The surface of sorbitol dehydrogenase covered by the binder combines strands near the start of the target chain with neighbouring loops, and presents a mixture of nonpolar and charged side chains. The binder is a nanobody. All structures and binding outcomes described here come from computation rather than measurement.

Target sequence: MAKDNLTAILYGINDIRLEQTPIEEPDTNEVLIEMSCVGICGSDVHYLERGRIGDFILREPMIIGHEAAGVVAKLGKNVKHLKVGDRVAIEPGVPCRYCSFCKDGRYNLCKDMVFCATPPVHGNLRRYYKHAADFCFK

Starting nanobody: EVQLVESGGGVVQPGGSLRLSCVASRITVSTNDMAWYRQTPGNQRDWLATIWSFGLLVYADSVKGRFTVSRDNAKNTVYLQMNSLRPEDTALYYCRDRNNDYWGQGTLVTVSS

In silico complex, binder last:
Amino acid sequence: MAKDNLTAILYGINDIRLEQTPIEEPDTNEVLIEMSCVGICGSDVHYLERGRIGDFILREPMIIGHEAAGVVAKLGKNVKHLKVGDRVAIEPGVPCRYCSFCKDGRYNLCKDMVFCATPPVHGNLRRYYKHAADFCFK
Amino acid sequence: EVQLVESGGGVVQPGGSLRLSCVASRITVSTNDMAWYRQTPGNQRDWLATIWSFGLLVYADSVKGRFTVSRDNAKNTVYLQMNSLRPEDTALYYCRDRNNDYWGQGTLVTVSS
């Protein structure tokens, strides 16, 4: 049976399509998560209805979804604090870890934040999703 | 300095084919979402096709079945194969690195009899 990674892709205003995408392999400090739930947020509705939030403009198809939880399916080589089968909540924003905001514990202010489902970054409304292990929480 | 250089544009008859190339420097095409757009005078740039970093190909409905995006990682190059060209495909064609928001200068395609 071909691997199932049914994915919600926003192609444009009012145009969400369900398509299969490849299941990505987690890198050494990442985990692969089998998604259990993905919440719908006002920002998802804004992208669907308006194609943008401020300066974040949807110019190309993007996988949506960011508020999510699931079960660890696969570990990257260096991941020690999680195990396959752990239930985790996903922090959708991954900071650079080395700027002054990150070093001060204020990573939510990182200017190099990579945030799920914020153009150009793909989200997690798919069956399998890889994420930074240090931003998945039991 | 990052550069995206498109080539392969020209004049072609309706029903004809062209292959566009986008050679990248200082970025790696295989680790970025690489896209093709086109623009006609007085209009915004239209998205046509993207090859996602993990290899998935996505197309605008207007070109699906006629255009194919691909890449050659050894040459750090992205291609747009355009078949069954129509007069409405006449435009300036741009390559884009989606992740870093870099654009090429464009290559002109004219489809006319």
């Amino acid at each position: 049976m071909a691997k199932d990674n049914l994915t919600a892709i926003l192609y444009g205003i009012n145009d969400i399509r369900l398509e299969q995408t490849p299941i990505e392999e987690p890198d050494t400090n990442e985990v692969l998560i089998e998604m259990s739930c993905v919440g719908i947020c006002g920002s998802d509705v804004h992208y669907l209805e308006r194609g943008r939030i401020g300066d974040f403009i949807l110019r190309e198809p993007m996988i949506i979804g960011h508020e999510a939880a699931g079960v660890v399916a696969k570990l990257g080589k260096n991941v020690k604090h999680l195990k396959v089968g752990d239930r985790v909540a996903i922090e959708p924003g991954v900071p650079c870890r080395y700027c002054s905001f990150c070093k001060d514990g204020r990573y939510n202010l990182c200017k190099d934040m990579v945030f799920c489902a914020t153009p150009p970054v793909h989200g997690n409304l798919r069956r399998y999703y890889k994420h930074a292990a240090d931003f998945c929480f039991k | 300095e990052v550069q995206l250089v498109e080539s392969g544009g020209g004049v072609v008859q309706p029903g004809g084919s062209l292959r566009l190339s986008c050679v990248a420097s200082r970025i790696t095409v295989s680790t970025n979402d690489m896209a093709w757009y086109r623009q006609t005078p007085g209009n915004q740039r239209d998205w046509l096709a993207t090859i996602w970093s993990f290899g998935l190909l996505v197309y605008a409905d207007s070109v699906k079945g006629r255009f194919t995006v691909s890449r050659d990682n050894a040459k750090n190059t992205v291609y747009l194969q355009m078949n069954s060209l129509r007069p409405e495909d006449t435009a300036l064609y741009y390559c884009r690195d989606r992740n870093n928001d870099y654009w090429g200068q464009g290559t002109l395609v004219t489809v006319s009899s």

Numbering runs sequentially along each chain and follows no antibody scheme. The target contributes Ile9, Tyr11, Arg17 and Glu19 from its strands, while its loops supply Thr21, Pro22, Glu24, Arg59 to Ile63, Pro120 and His122. Every mutation is made in the nanobody and compared with the parent sequence, the best design so far.

For the binder carrying p.Arg98Trp, predicted association with the target is strongly disfavored relative to the parent sequence. In CDR3, Arg98 rests against target Glu60 and Pro120 and forms hydrogen bonds with His122 and the backbone of Pro61. Tryptophan covers more of the target, including Met62, Pro119 and Val121, but makes neither bond. Broader packing apparently cannot replace these polar interactions.

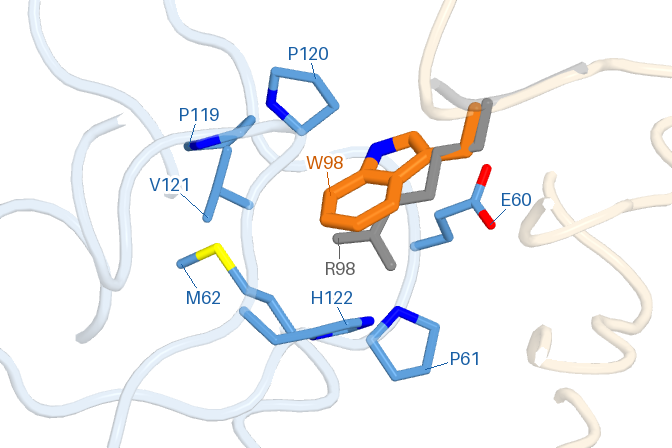
The p.Arg98Trp site near target Glu60, Pro61, Pro120 and His122, with the old side chain in gray, the new one in orange and target residues in blue. In every panel, a dashed line is a polar contact in that particular model; some don't hold up in repeat predictions, and the text doesn't count them.

The binder bearing p.Asp33Asn is predicted to adhere far less well than the parent sequence. Asp33, in CDR1, forms a hydrogen bond with target His122, whereas the variant cannot be placed reliably on the target. Since asparagine is nearly the same shape, the lost negative charge is a plausible cause.

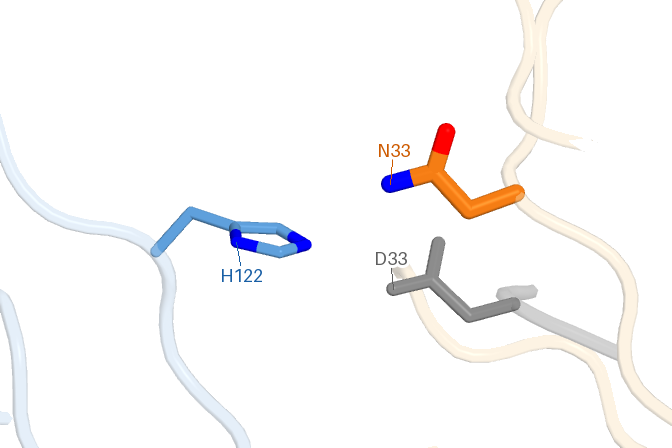
The p.Asp33Asn site with target His122.

With p.Arg98Lys, predicted binding moves downward. Lysine keeps the positive charge, but of the arginine's contacts it retains only the packing against target Pro120. Together with the tryptophan result, this suggests that the site depends on arginine's flat guanidinium group, which can donate hydrogen bonds in several directions.

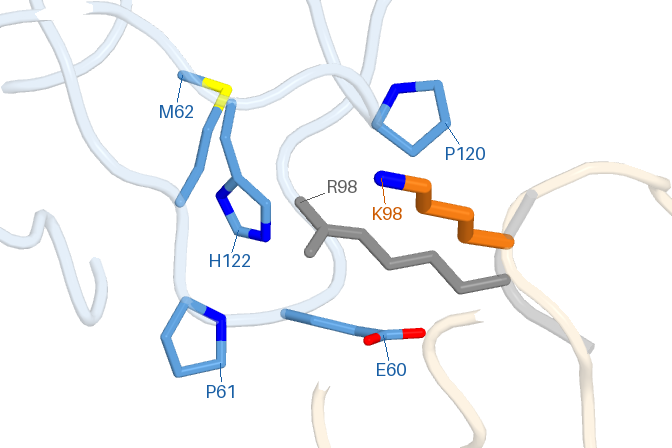
The p.Arg98Lys site with target Glu60, Pro61, Pro120 and His122.

The p.Arg96Lys variant is judged about equivalent to the parent sequence in predicted binding. Arg96, in CDR3, forms a salt bridge with target Glu60 but also lies near the like-charged target Arg59. Lysine makes no persistent contact, and binder Tyr37 stops packing on Glu60. Binder Arg98, however, takes up a salt bridge with Glu60, which may compensate. The mutation is not retained.

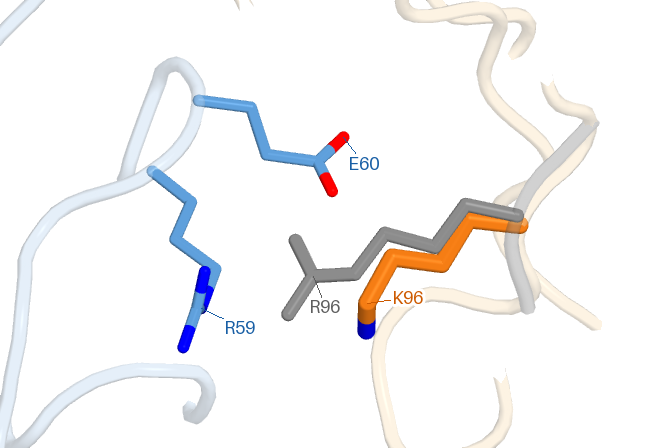
The p.Arg96Lys site with target Arg59 and Glu60.

Following p.Leu56Glu, the complex is predicted to be much less stable. Leu56, in CDR2, lies against target Thr21 and Pro22, and the glutamate variant yields no dependable binding arrangement. A carboxylate is probably ill suited to this largely nonpolar contact, particularly with target Glu19 nearby.

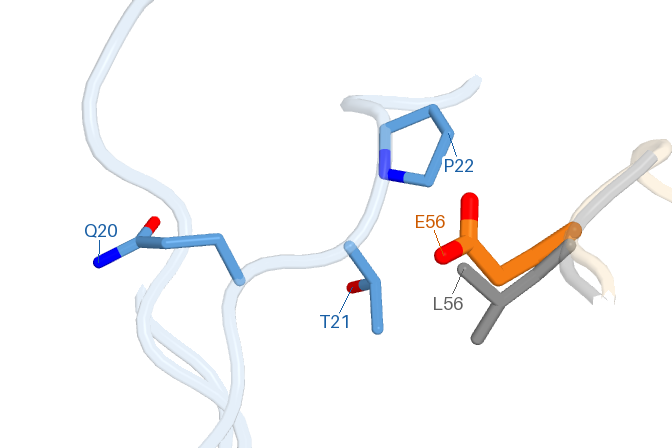
The p.Leu56Glu site with target Gln20, Thr21 and Pro22.

The effect of p.Phe54Met is to strengthen predicted binding. This CDR2 position packs against target Pro22 and Glu24 both before and after, while binder Leu56 loses its packing on target Thr21. A flexible methionine may fit the loop better than a rigid ring, although the contacts themselves do not explain the gain. This variant becomes the parent sequence.

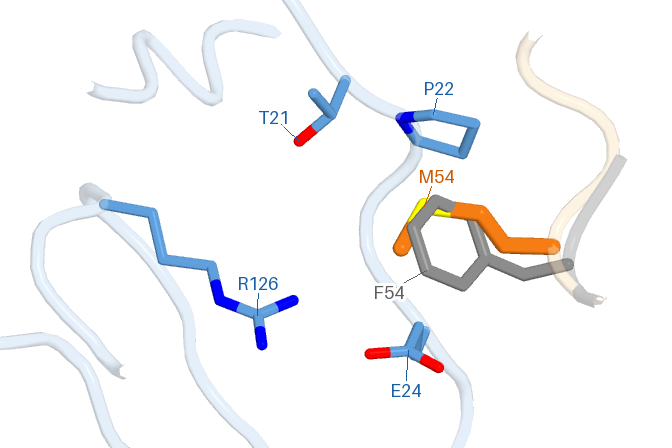
The p.Phe54Met site with target Thr21, Pro22, Glu24 and Arg126.

For the binder carrying p.Leu56Met, predicted association is favored over the parent sequence. Alongside binder Met54, Leu56 only grazes target Ile9, Gln20 and Thr21. Methionine settles against target Glu19 and Thr21, and binder Val58 gains packing on target Tyr11. The longer, unbranched chain seems to reach the surface without introducing the charge that glutamate does. The parent sequence now carries both methionines.

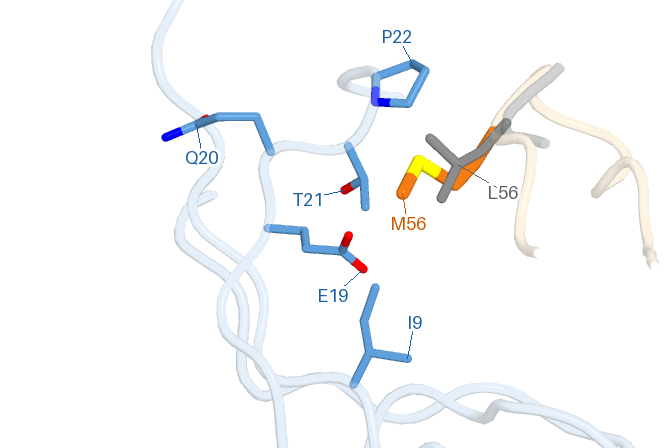
The p.Leu56Met site with target Ile9, Glu19, Gln20, Thr21 and Pro22.

The binder bearing p.Asn99Met is expected to hold the target about as well as the parent sequence. Asn99, in CDR3, only brushes target Pro120. Methionine packs on target Val121, and binder Arg98 gains a hydrogen bond to the Pro120 backbone. These additions bring no clear benefit, perhaps because they are peripheral, and Asn99 is kept.

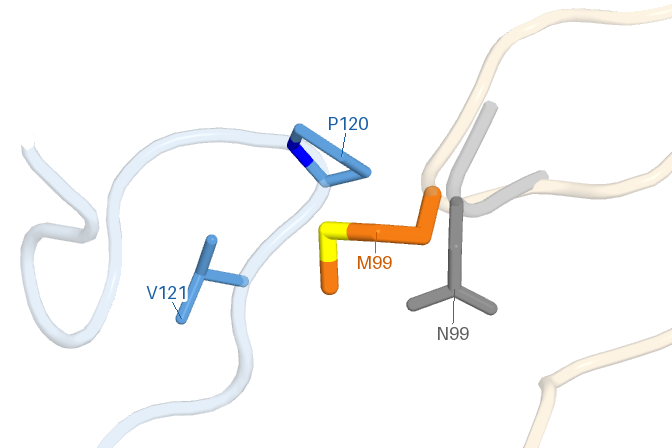
The p.Asn99Met site with target Pro120 and Val121.

With p.Tyr59Gly, predicted binding shows no clear shift in either direction. This CDR2 position makes only marginal contact with target Tyr11, whether it holds tyrosine or glycine. The ring therefore seems to contribute little to the interface, and the parent sequence is unchanged.

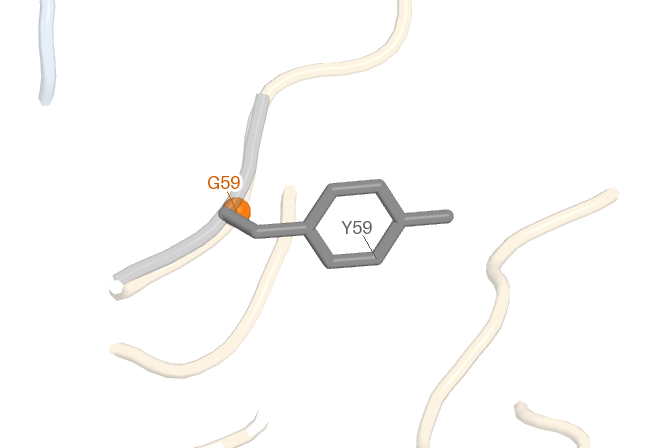
The p.Tyr59Gly site, with no target residue close enough to be drawn.

The p.Ala35Gly variant is assessed as comparable to the parent sequence in predicted binding. Removing this CDR1 methyl group ends a faint contact with target Glu60. Meanwhile, binder Thr50 gains packing on Glu60 and binder Arg98 forms a hydrogen bond with its backbone. The neighbours appear to absorb the small change, which is not carried forward.

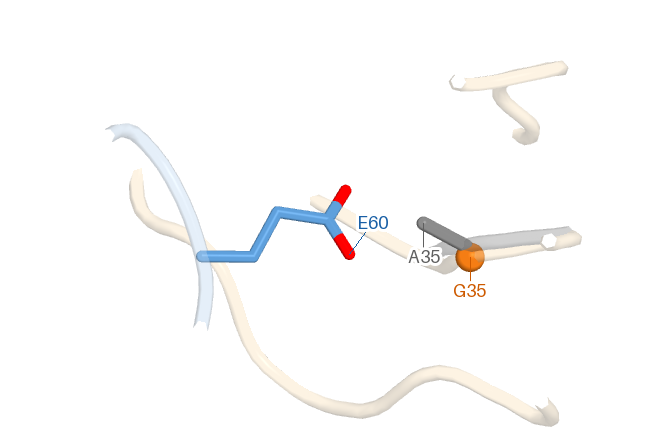
The p.Ala35Gly site with target Glu60.

Following p.Val58Met, the modelled complex is less stable. Val58, in CDR2, packs against target Tyr11 and Pro61, and methionine extends this to Ile9. Binder Tyr37 and Trp47 also gain contacts, with target Arg59 and Tyr11 respectively. However, binder Trp52 loses its packing on Ile9 and Pro61, and binder Asp33 loses its hydrogen bond to target His122. The larger side chain probably displaces interactions worth more than those it adds.

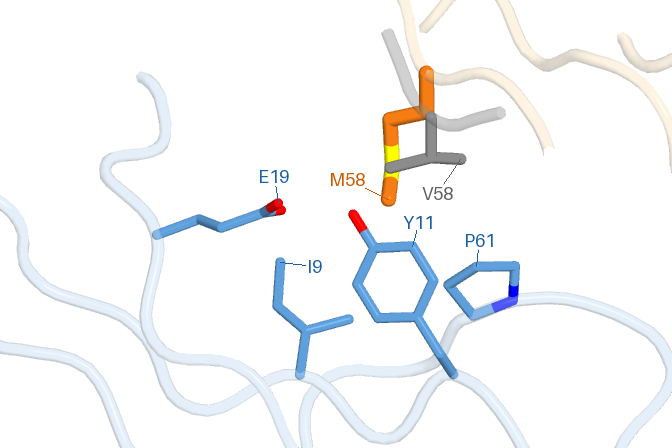
The p.Val58Met site with target Ile9, Tyr11, Glu19 and Pro61.

The consequence of p.Thr50Glu is a large reduction in predicted binding. Thr50, in CDR2, forms a hydrogen bond with target Glu60, and no credible placement emerges for the variant. Replacing a small hydroxyl-bearing residue with a longer acidic one would be expected to crowd and repel the target carboxylate.

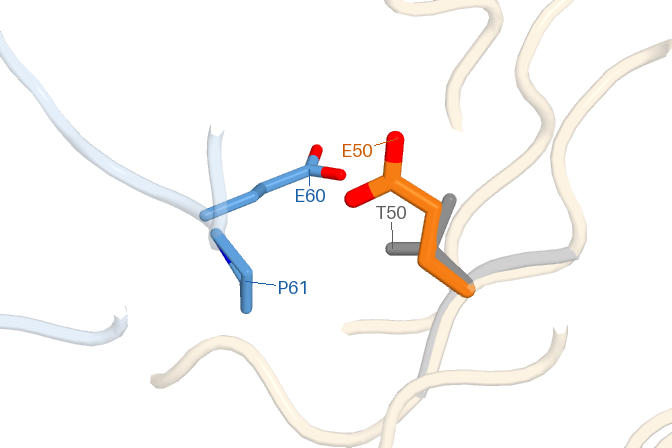
The p.Thr50Glu variant laid onto the pose of the parent sequence, with target Glu60 and Pro61.

For the binder carrying p.Trp52Met, predicted association is disfavored relative to the parent sequence. The CDR2 tryptophan spans target Ile9, Pro61, Ile63 and His122, whereas methionine retains only His122. Nonpolar character alone seems insufficient here, since bridging these residues probably requires the broad indole ring.

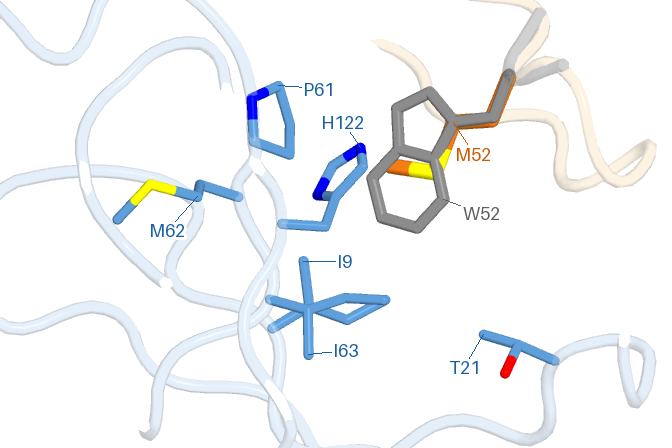
The p.Trp52Met site with target Ile9, Pro61, Ile63 and His122.

The binder bearing p.Val58Tyr is predicted to attach less well than the parent sequence. Tyrosine preserves the packing on target Tyr11 and Pro61 and adds a hydrogen bond to target Glu19. Binder Thr50 and Arg98 gain contacts with target Glu60, and Arg98 also with the Pro120 backbone. Against this, binder Met56 loses its packing on Glu19, and binder Asp61 loses its salt bridge with target Arg17. As with methionine, extra bulk here appears to unsettle neighbouring interactions.

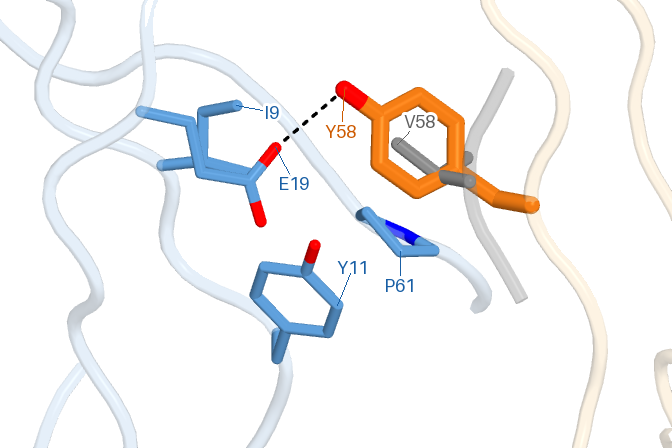
The p.Val58Tyr site with target Ile9, Tyr11, Glu19 and Pro61.

With p.Asp33Thr, predicted binding moves sharply downward. The parent's aspartate forms a hydrogen bond with target His122, while the threonine variant has no reliable pose from which to read contacts. Threonine and asparagine can both form hydrogen bonds, so their similar outcomes point to a need for the carboxylate itself.

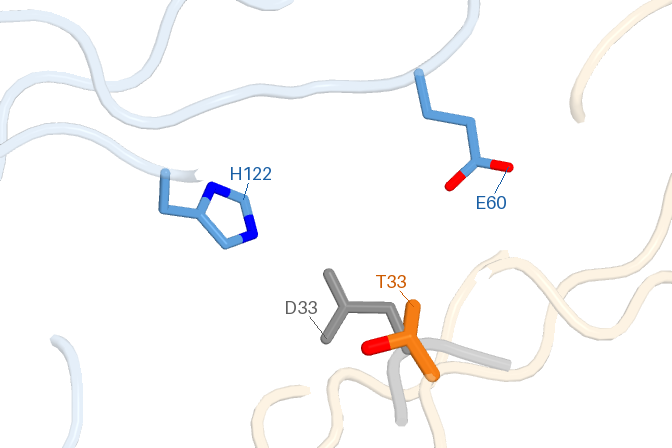
The p.Asp33Thr site with target Glu60 and His122.

The best design overall carries p.Phe54Met and p.Leu56Met. It is predicted to bind far better than the starting nanobody, with moderate confidence in the modelled interface.

Final nanobody: EVQLVESGGGVVQPGGSLRLSCVASRITVSTNDMAWYRQTPGNQRDWLATIWSMGMLVYADSVKGRFTVSRDNAKNTVYLQMNSLRPEDTALYYCRDRNNDYWGQGTLVTVSS

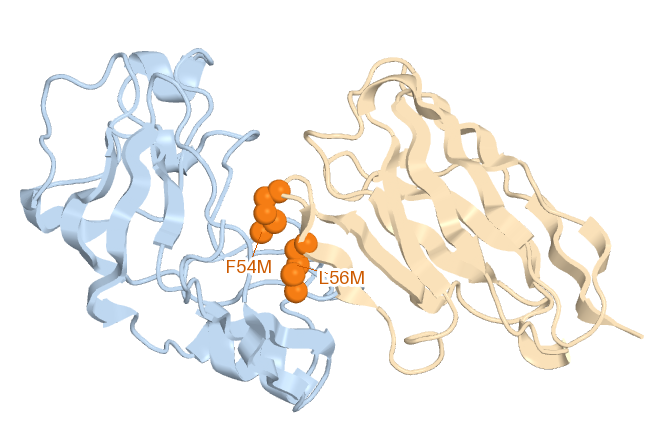
The final complex, with the target in pale blue, the binder in pale orange and the side chains that differ from the start as orange spheres.

The predictions favor a binder that surrounds target Glu60 with hydrogen-bond donors and positive charge, supplied here by Tyr37, Thr50, Arg96 and Arg98. Arginine is preferred at binder position 98, where it also bonds to the target Pro61 backbone, while position 96 tolerates lysine. Target His122 is best met by aspartate at position 33, and the patch of target Ile9, Pro61 and Ile63 by a broad tryptophan at position 52. Flexible, uncharged methionines at positions 54 and 56 suit the target stretch from Glu19 to Glu24, and a compact valine at position 58 suits target Tyr11 and Pro61. Framework Trp47 and Asp61 contact target Pro61 and Arg17 respectively, although neither is tested by mutation, and binder positions 35, 59 and 99 are indifferent to the changes tried. The predictions argue against acidic residues at positions 50 and 56, loss of the carboxylate at 33, a smaller side chain at 52, and added bulk at 58 or 98, even where that bulk creates new contacts.